Shaping a minibinder for a stress-response A/B barrel protein

The surface that this binder covers is mostly helical, with an adjoining loop and a short piece of strand, and it mixes charged and polar side chains with small hydrophobic patches. It belongs to a stress-response A/B barrel domain-containing protein from Agaricomycetes. The binder is a minibinder of 94 residues.

Target sequence: MSTTSADPAISRFLGFKFKEGTTDEQKANAVKGLFKLYEDLARYVNQGPVGGKSLAQGPSRRFDYMFTVEFKNAAARDAFSASPEHEGGKTRLAPIVEDVLAYDYVKEEYGF

Starting binder sequence: QTLKEVADEKLEAYKKYFADDEDFEEFKSDYANFLNNIDLDSLSEEKQNKLLTFLGYAAKLIAIQDGGDSSIKLSDEDKEIYKEAFKEFFGIDF

Predicted starting complex, target first:
């Protein structure tokens, strides 16, 4: 049985797939921009980004980089998402990213 | 004048609002490459106008984040077109 507070922190799993032909420098700049975004908006964030380059190989590989983050609560997550900084981050990434995955969830504690 | 040339001129016109030339050149280079990979000739006039509105909004948004000219205004009307175009041209929902 899981336990959640009345205003729980929100976890997010992020995955990025860069377009074919994206250079290592472009990818590094994108990751640097991601970290700067979360630093600038740290008031909404408990943890992250934590992650890195995927170790997956072969045709089953979907994402090149994966990160986890945690927002203080749903209101903080929403304020983060509505911010000009977040909009700017999306705009910088759009021309070089092929796909993005973002799944939000509340961490649950299982007794097993 | 081709749509690509118009779009490139529009992006260049916003250089003056950026505080950091390297940030501007990165933004312009990434978007110029994106535009090279779109079949621009296949776009309806309506989609062409959306694309140009999107590029203008994108440049302003990035310039503000770069610490650029404080006189830049972001129109609510253009923001809605930007959001529609973002989904239409990139197919990504961040």
């Amino acid at each position: 049985m899981s336990t959640t507070s009345a205003d729980p922190a929100i976890s997010r799993f992020l995955g990025f797939k860069f377009k074919e032909g994206t250079t290592d420098e472009q990818k590094a700049n994108a990751v640097k921009g991601l970290f700067k975004l979360y630093e600038d908006l740290a008031r909404y964030v408990n943890q992250g980004p934590v992650g890195g380059k995927s170790l997956a190989q072969g045709p089953s590989r979907r994402f090149d980089y994966m990160f986890t983050v945690e927002f203080k609560n749903a209101a903080a997550r929403d304020a983060f998402s509505a911010s000009p900084e977040h909009e700017g981050g999306k705009t910088r990434l759009a021309p070089i990213v092929e796909d993005v995955l973002a799944y939000d969830y509340v961490k649950e504690e299982y007794g097993f | 004048q081709t749509l690509k040339e118009v779009a490139d001129e529009k992006l260049e016109a916003y250089k003056k609002y950026f505080a950091d030339d390297e940030d501007f050149e990165e933004f312009k280079s990434d978007y110029a490459n994106f535009l090279n990979n779109i079949d621009l000739d296949s776009l309806s006039e309506e989609k062409q106008n959306k694309l140009l509105t999107f590029l203008g909004y994108a440049a302003k948004l990035i310039a503000i984040q770069d610490g650029g000219d404080s006189s830049i205004k972001l129109s609510d009307e253009d923001k809605e077109i930007y959001k529609e175009a973002f989904k239409e041209f990139f197919g990504i929902d961040f």

On the target, a helical stretch from P84 to A94 leads into a loop at P95, I96 and V97, then a strand carrying E98 and V100. Target K19, Q26 and N29 lie alongside. In the starting binder, helix 2 meets the loop and target Q26, helices 3 and 4 cover the helical stretch, and the tail reaches the strand.

All structures and outcomes here are computed predictions, not laboratory measurements. Each trial makes one or more substitutions in the best binder so far, called the working design, and is compared with it.

Trial 1. What does D30E do in helix 2 of the binder?

Result: Computed binding goes down sharply. Binder D30 hydrogen-bonds to target Q26 and rests against target P95 and I96. With glutamate, the binder cannot be placed reliably, so its new contacts are unknown. The charge is unchanged, which suggests that the extra length fits this spot poorly. The starting binder remains the working design.

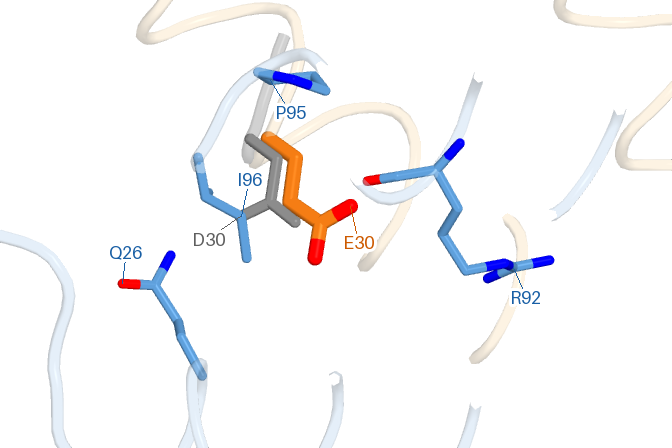
Binder substitution D30E, with the old side chain in gray, the new one in orange, and target Q26, R92, P95 and I96 in blue. Each close-up shows one of several predicted models, with close polar atoms joined by dashes; the text goes by what most predictions agree on, which may be fewer bonds.

Trial 2. How does the binder respond to D23T, also in helix 2?

Result: Computed binding holds about level. Binder D23 only grazes target R92, and threonine makes no lasting contact with the target. Elsewhere, a salt bridge appears between binder K79 and target E87, without a net benefit. The aspartate seems dispensable, but the substitution is not kept.

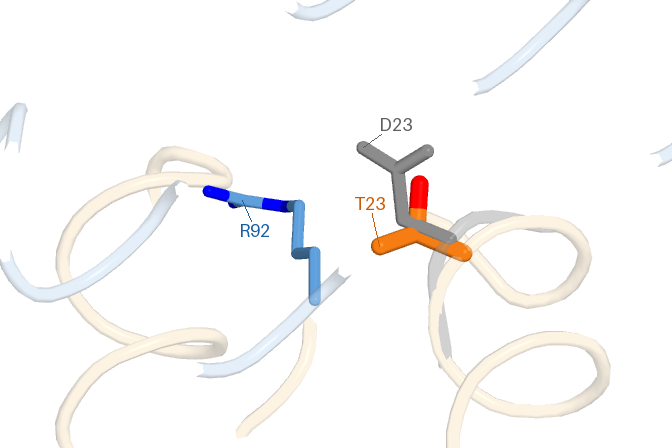
Binder substitution D23T, shown with target R92.

Trial 3. What follows from Y31M+L61R, in helices 2 and 3?

Result: There is a large drop in computed binding, and the pair is set aside. Binder Y31 hydrogen-bonds to the backbone of target T91 and lies against T91 and P95, while binder L61 covers target E87 and G88. The variant has no dependable position on the target. Methionine lacks the tyrosine hydroxyl, and arginine puts a long, charged chain in place of a compact hydrophobic one. Either change, or both, could be responsible.

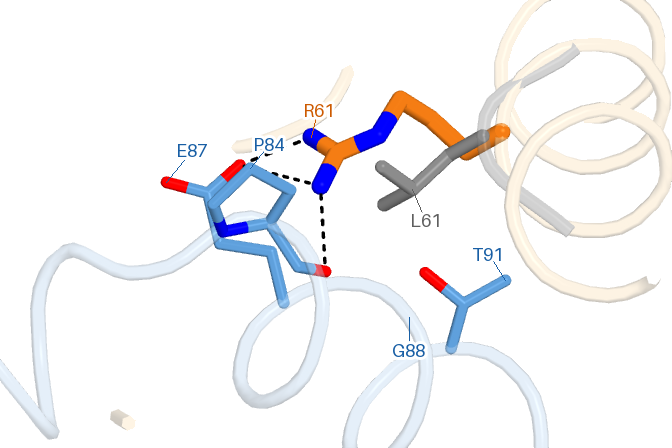
Binder substitution L61R, shown with target P84, E87, G88 and T91.

Trial 4. What happens with Y82R+F86D, both in helix 4?

Result: Computed binding falls steeply. Binder Y82 forms a hydrogen bond with target T91, and binder F86 sits against target K90 and A94. Once both rings give way to charged groups, the arrangement of the complex is uncertain. Alanine and the hydrocarbon stem of lysine are plausibly better partners for a ring than for aspartate, though this trial cannot separate the two substitutions. Neither is kept.

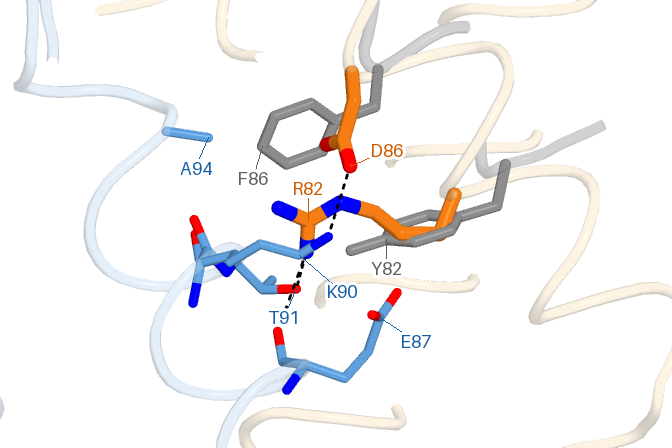
Binder substitutions Y82R+F86D, shown with target E87, K90, T91 and A94.

Trial 5. What is the effect of Y82N alone?

Result: Computed binding goes far down, so tyrosine stays. No trustworthy placement emerges to show what becomes of the hydrogen bond from binder position 82 to target T91. Asparagine can form such bonds, but it is much shorter than tyrosine. The position probably needs the reach or bulk of the ring.

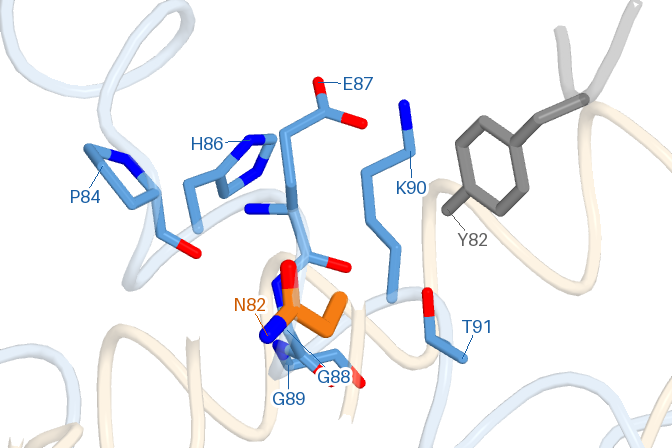
Binder substitution Y82N, overlaid on the earlier design's pose, with target residues including E87, K90 and T91.

Trial 6. How does L61M fare in helix 3?

Result: Computed binding is essentially unchanged. Binder L61 contacts target E87 and G88, whereas methionine contacts E87 and T91. Binder Y82 also gains a hydrogen bond to target E87. A flexible hydrophobic side chain of similar size appears to be an even exchange, and the working design keeps leucine.

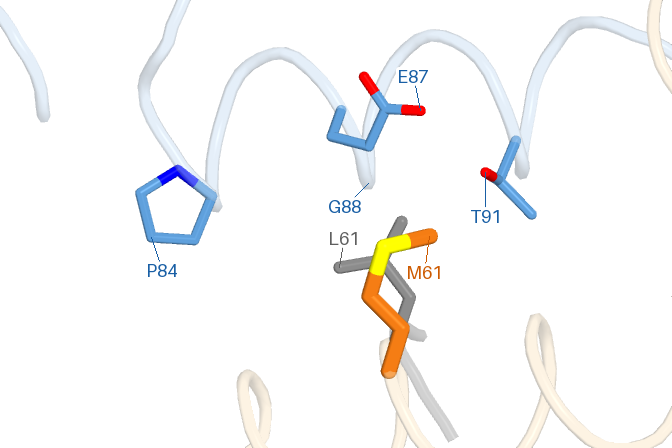
Binder substitution L61M, shown with target P84, E87, G88 and T91.

Trial 7. What comes of N37Q+Q65N, in helices 2 and 3?

Result: Computed binding goes up. Binder N37 has no stable target contact, while the longer glutamine just reaches target K19. At binder position 65, the shorter asparagine preserves the hydrogen bond to the backbone of target P84 but gives up the contact with target E85. Elsewhere, binder D23 gains a backbone hydrogen bond with target R92, and binder Y82 settles against target E87. Adjusting the lengths of these amides may help the binder seat itself, but neither can be credited alone. Both enter the working design.

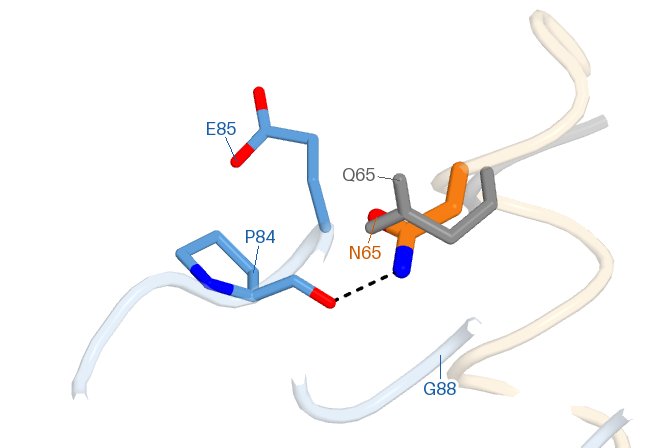
Binder substitution Q65N, shown with target P84, E85 and G88.

Trial 8. What does D23I do in helix 2?

Result: Computed binding rises, and the substitution is carried forward. The backbone hydrogen bond between binder D23 and target R92 gives way to a faint contact from isoleucine. A salt bridge between binder D66 and target R92 disappears too. These losses do not explain the improvement. Removing the charge is unlikely to be the whole reason, since threonine also removes it and makes little difference in the starting binder.

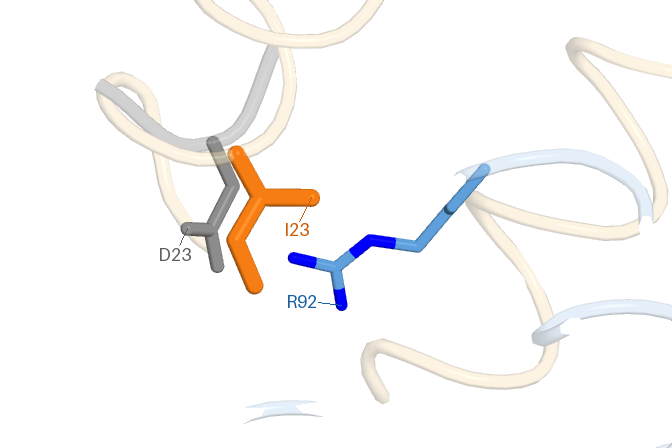
Binder substitution D23I, shown with target R92.

Trial 9. How does the binder respond to L61F+Y82F, in helices 3 and 4?

Result: Computed binding goes down by a wide margin. In the working design, binder L61 now fits against target P84, E87 and G88, but phenylalanine retains only E87. Binder Y82 hydrogen-bonds to target E87 and T91 and leans on E87; without its hydroxyl, the ring simply rests on T91. Binder N65 also moves its hydrogen bond from the backbone of target P84 to that of E85 and meets target G88. Added bulk and lost hydrogen bonds may both contribute. The pair is dropped.

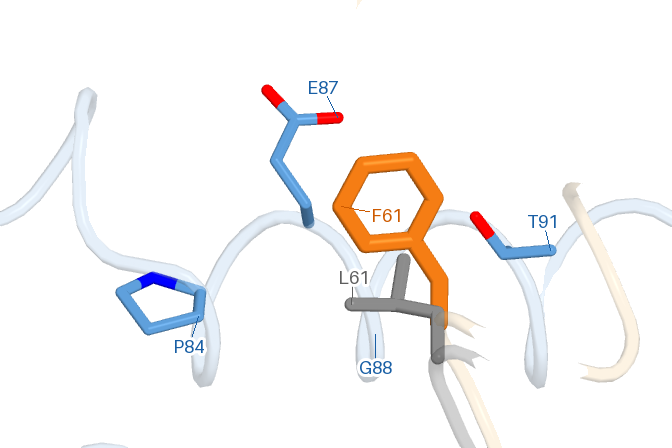
Binder substitution L61F, shown with target P84, E87, G88 and T91.

Trial 10. What happens with L61Y by itself?

Result: This brings computed binding down heavily. Like leucine, tyrosine touches target P84 and E87, but it loses target G88. Glycine leaves a shallow hollow on a helix, and a large, rigid ring may fit there less well than an aliphatic chain. The lost contact alone is not a sufficient explanation, because methionine also gives it up and is tolerated. Leucine stays.

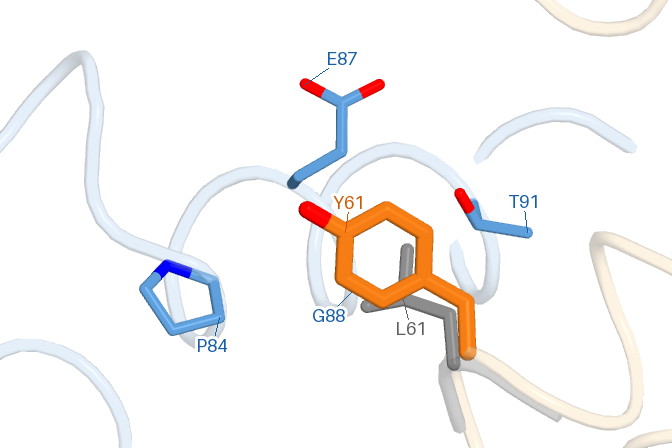
Binder substitution L61Y, shown with target P84, E87, G88 and T91.

Trial 11. What follows from D30L+F86W, in helices 2 and 4?

Result: Computed binding ends up much lower. Leucine at binder position 30 still touches target P95, but loses aspartate's hydrogen bond to target Q26 and its contact with I96. Tryptophan at binder position 86 keeps target K90 and A94 and adds T91. The losses at position 30 are a plausible cause, although the larger ring may carry its own cost. The working design is unchanged.

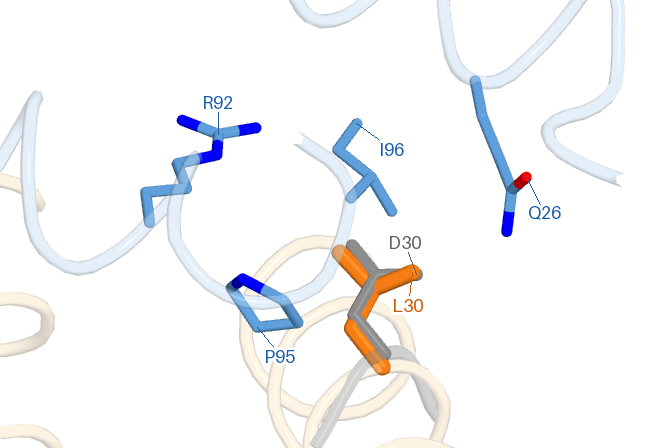
Binder substitution D30L, shown with target Q26, R92, P95 and I96.

Trial 12. What is the effect of D30N+L61D, in helices 2 and 3?

Result: Computed binding drops a long way. Binder N30 reproduces the contacts of aspartate with target Q26, P95 and I96. Binder D61 gains a hydrogen bond to target T91, but loses P84 and G88 and puts a negative charge against target E87. In the tail, binder I92 leaves target V97 and V100, and binder F94 also leaves V100. Repulsion between like charges is a reasonable suspect, though D30N is not tested alone and cannot be cleared. Neither substitution is kept.

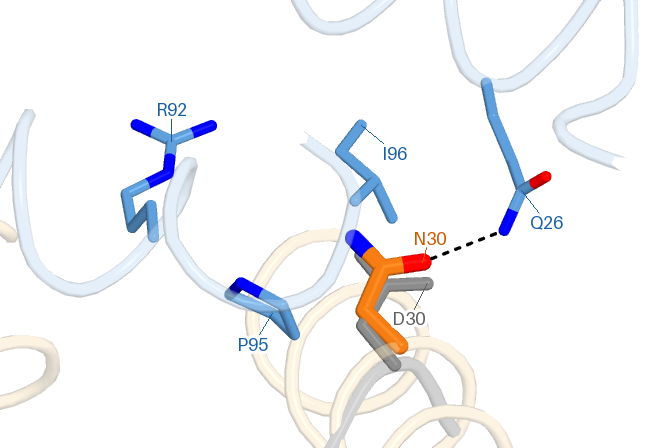
Binder substitution D30N, shown with target Q26, R92, P95 and I96.

Trial 13. How does F54Y fare in helix 3?

Result: Computed binding moves up, and tyrosine joins the working design. Binder F54 has no persistent target contact, while Y54 brushes target T91. The added hydroxyl may suit the polar surroundings of that threonine while the ring stays in place, but so light a contact explains little.

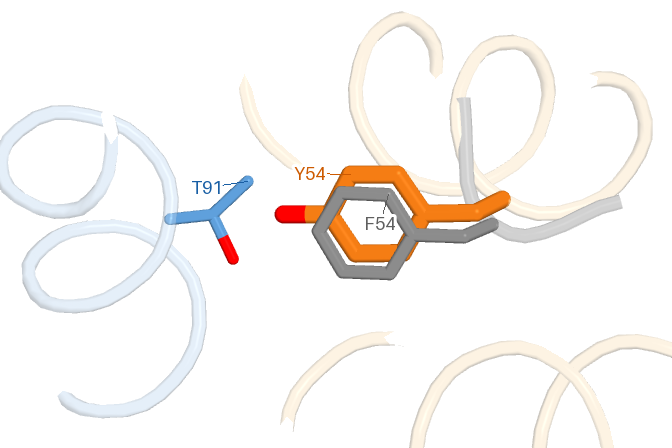
Binder substitution F54Y, shown with target T91.

Trial 14. What comes of F34Y+A58E, in helices 2 and 3?

Result: The pair sends computed binding sharply down and is discarded. In the working design, binder F34 lightly touches target K19 and P95, and binder A58 just meets target T91. The variant cannot be positioned with confidence. There may be no room for a charged glutamate in place of alanine, or the new hydroxyl at position 34 may be poorly accommodated.

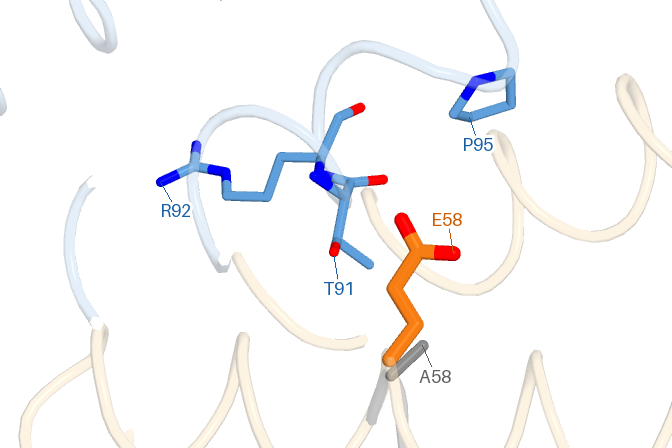
Binder substitution A58E, overlaid on the earlier design's pose, with target T91, R92 and P95.

Trial 15. What does I62Y do in helix 3?

Result: Computed binding goes down greatly. Binder I62 nestles against target T91 and R92, whose methyl group and hydrocarbon stem can suit an aliphatic partner. With tyrosine, no reliable complex is predicted, perhaps because the ring crowds the target helix. Isoleucine is retained.

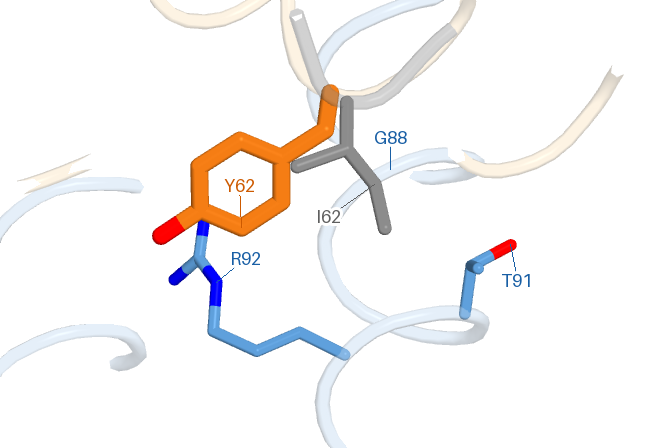
Binder substitution I62Y, shown with target G88, T91 and R92.

Trial 16. What happens with Y54E, in the same helix?

Result: A steep fall in computed binding leaves tyrosine in place. Binder Y54 makes only a glancing contact with target T91, yet the glutamate variant has no well-defined placement. Since phenylalanine and tyrosine both support a complex, the ring may help to hold the binder's own structure together, a role that a charged side chain would fill poorly.

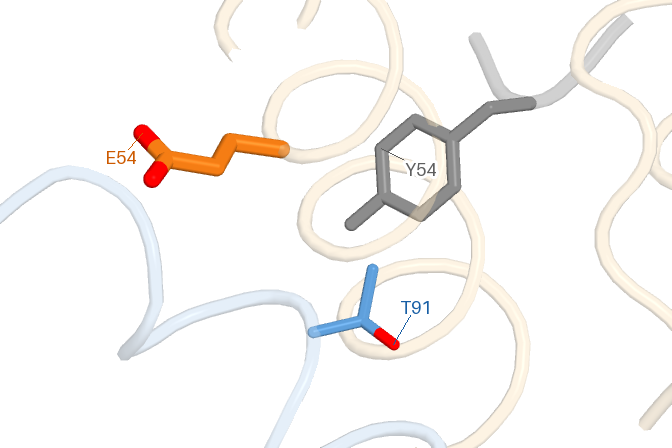
Binder substitution Y54E, overlaid on the earlier design's pose, with target T91.

The best design overall is the one from trial 13, carrying D23I+N37Q+F54Y+Q65N. Its computed binding is far above that of the starting binder, and its interface is predicted with confidence.

Final binder sequence: QTLKEVADEKLEAYKKYFADDEIFEEFKSDYANFLNQIDLDSLSEEKQNKLLTYLGYAAKLIAINDGGDSSIKLSDEDKEIYKEAFKEFFGIDF

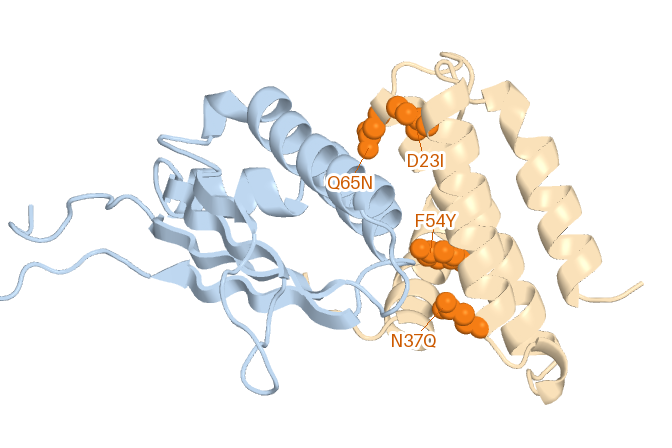
The whole final complex, with the target in pale blue, the binder in pale orange, and the side chains that differ from the start as orange spheres.

Along the target helix, the predictions favor medium-sized aliphatic side chains flanked by hydrogen bonds. Binder L61 covers target E87 and G88, with methionine an acceptable alternative, and binder I62 lies against target T91 and R92. Binder Y31 and Y82 both hydrogen-bond to target T91, and the amide of binder N65 bonds to the backbone of target P84. The final complex also has a salt bridge from binder E26 to target R92, which no trial tests.

Toward the loop and strand, the favored design has a short polar side chain, binder D30, that bonds to target Q26 while touching P95 and I96. Hydrophobic groups cover the rest: binder F86 meets target K90 and A94, binder F90 meets target A94, binder I92 meets target V97 and V100, and binder F94 meets target K90, L93 and V100. At the margins of the interface, the predictions favor isoleucine at binder position 23, tyrosine at 54, and glutamine at 37 together with asparagine at 65.

The clearest things to avoid in the binder, each predicted from a single substitution, are glutamate at 30 or 54, tyrosine at 61 or 62, and asparagine at 82. Paired substitutions also caution, less firmly, against charges at binder positions 58, 61 and 86, and against removing the hydrogen-bonding groups at 30, 31 and 82. Overall, the predictions favor preserving the central packing and hydrogen bonds while refining the residues around them.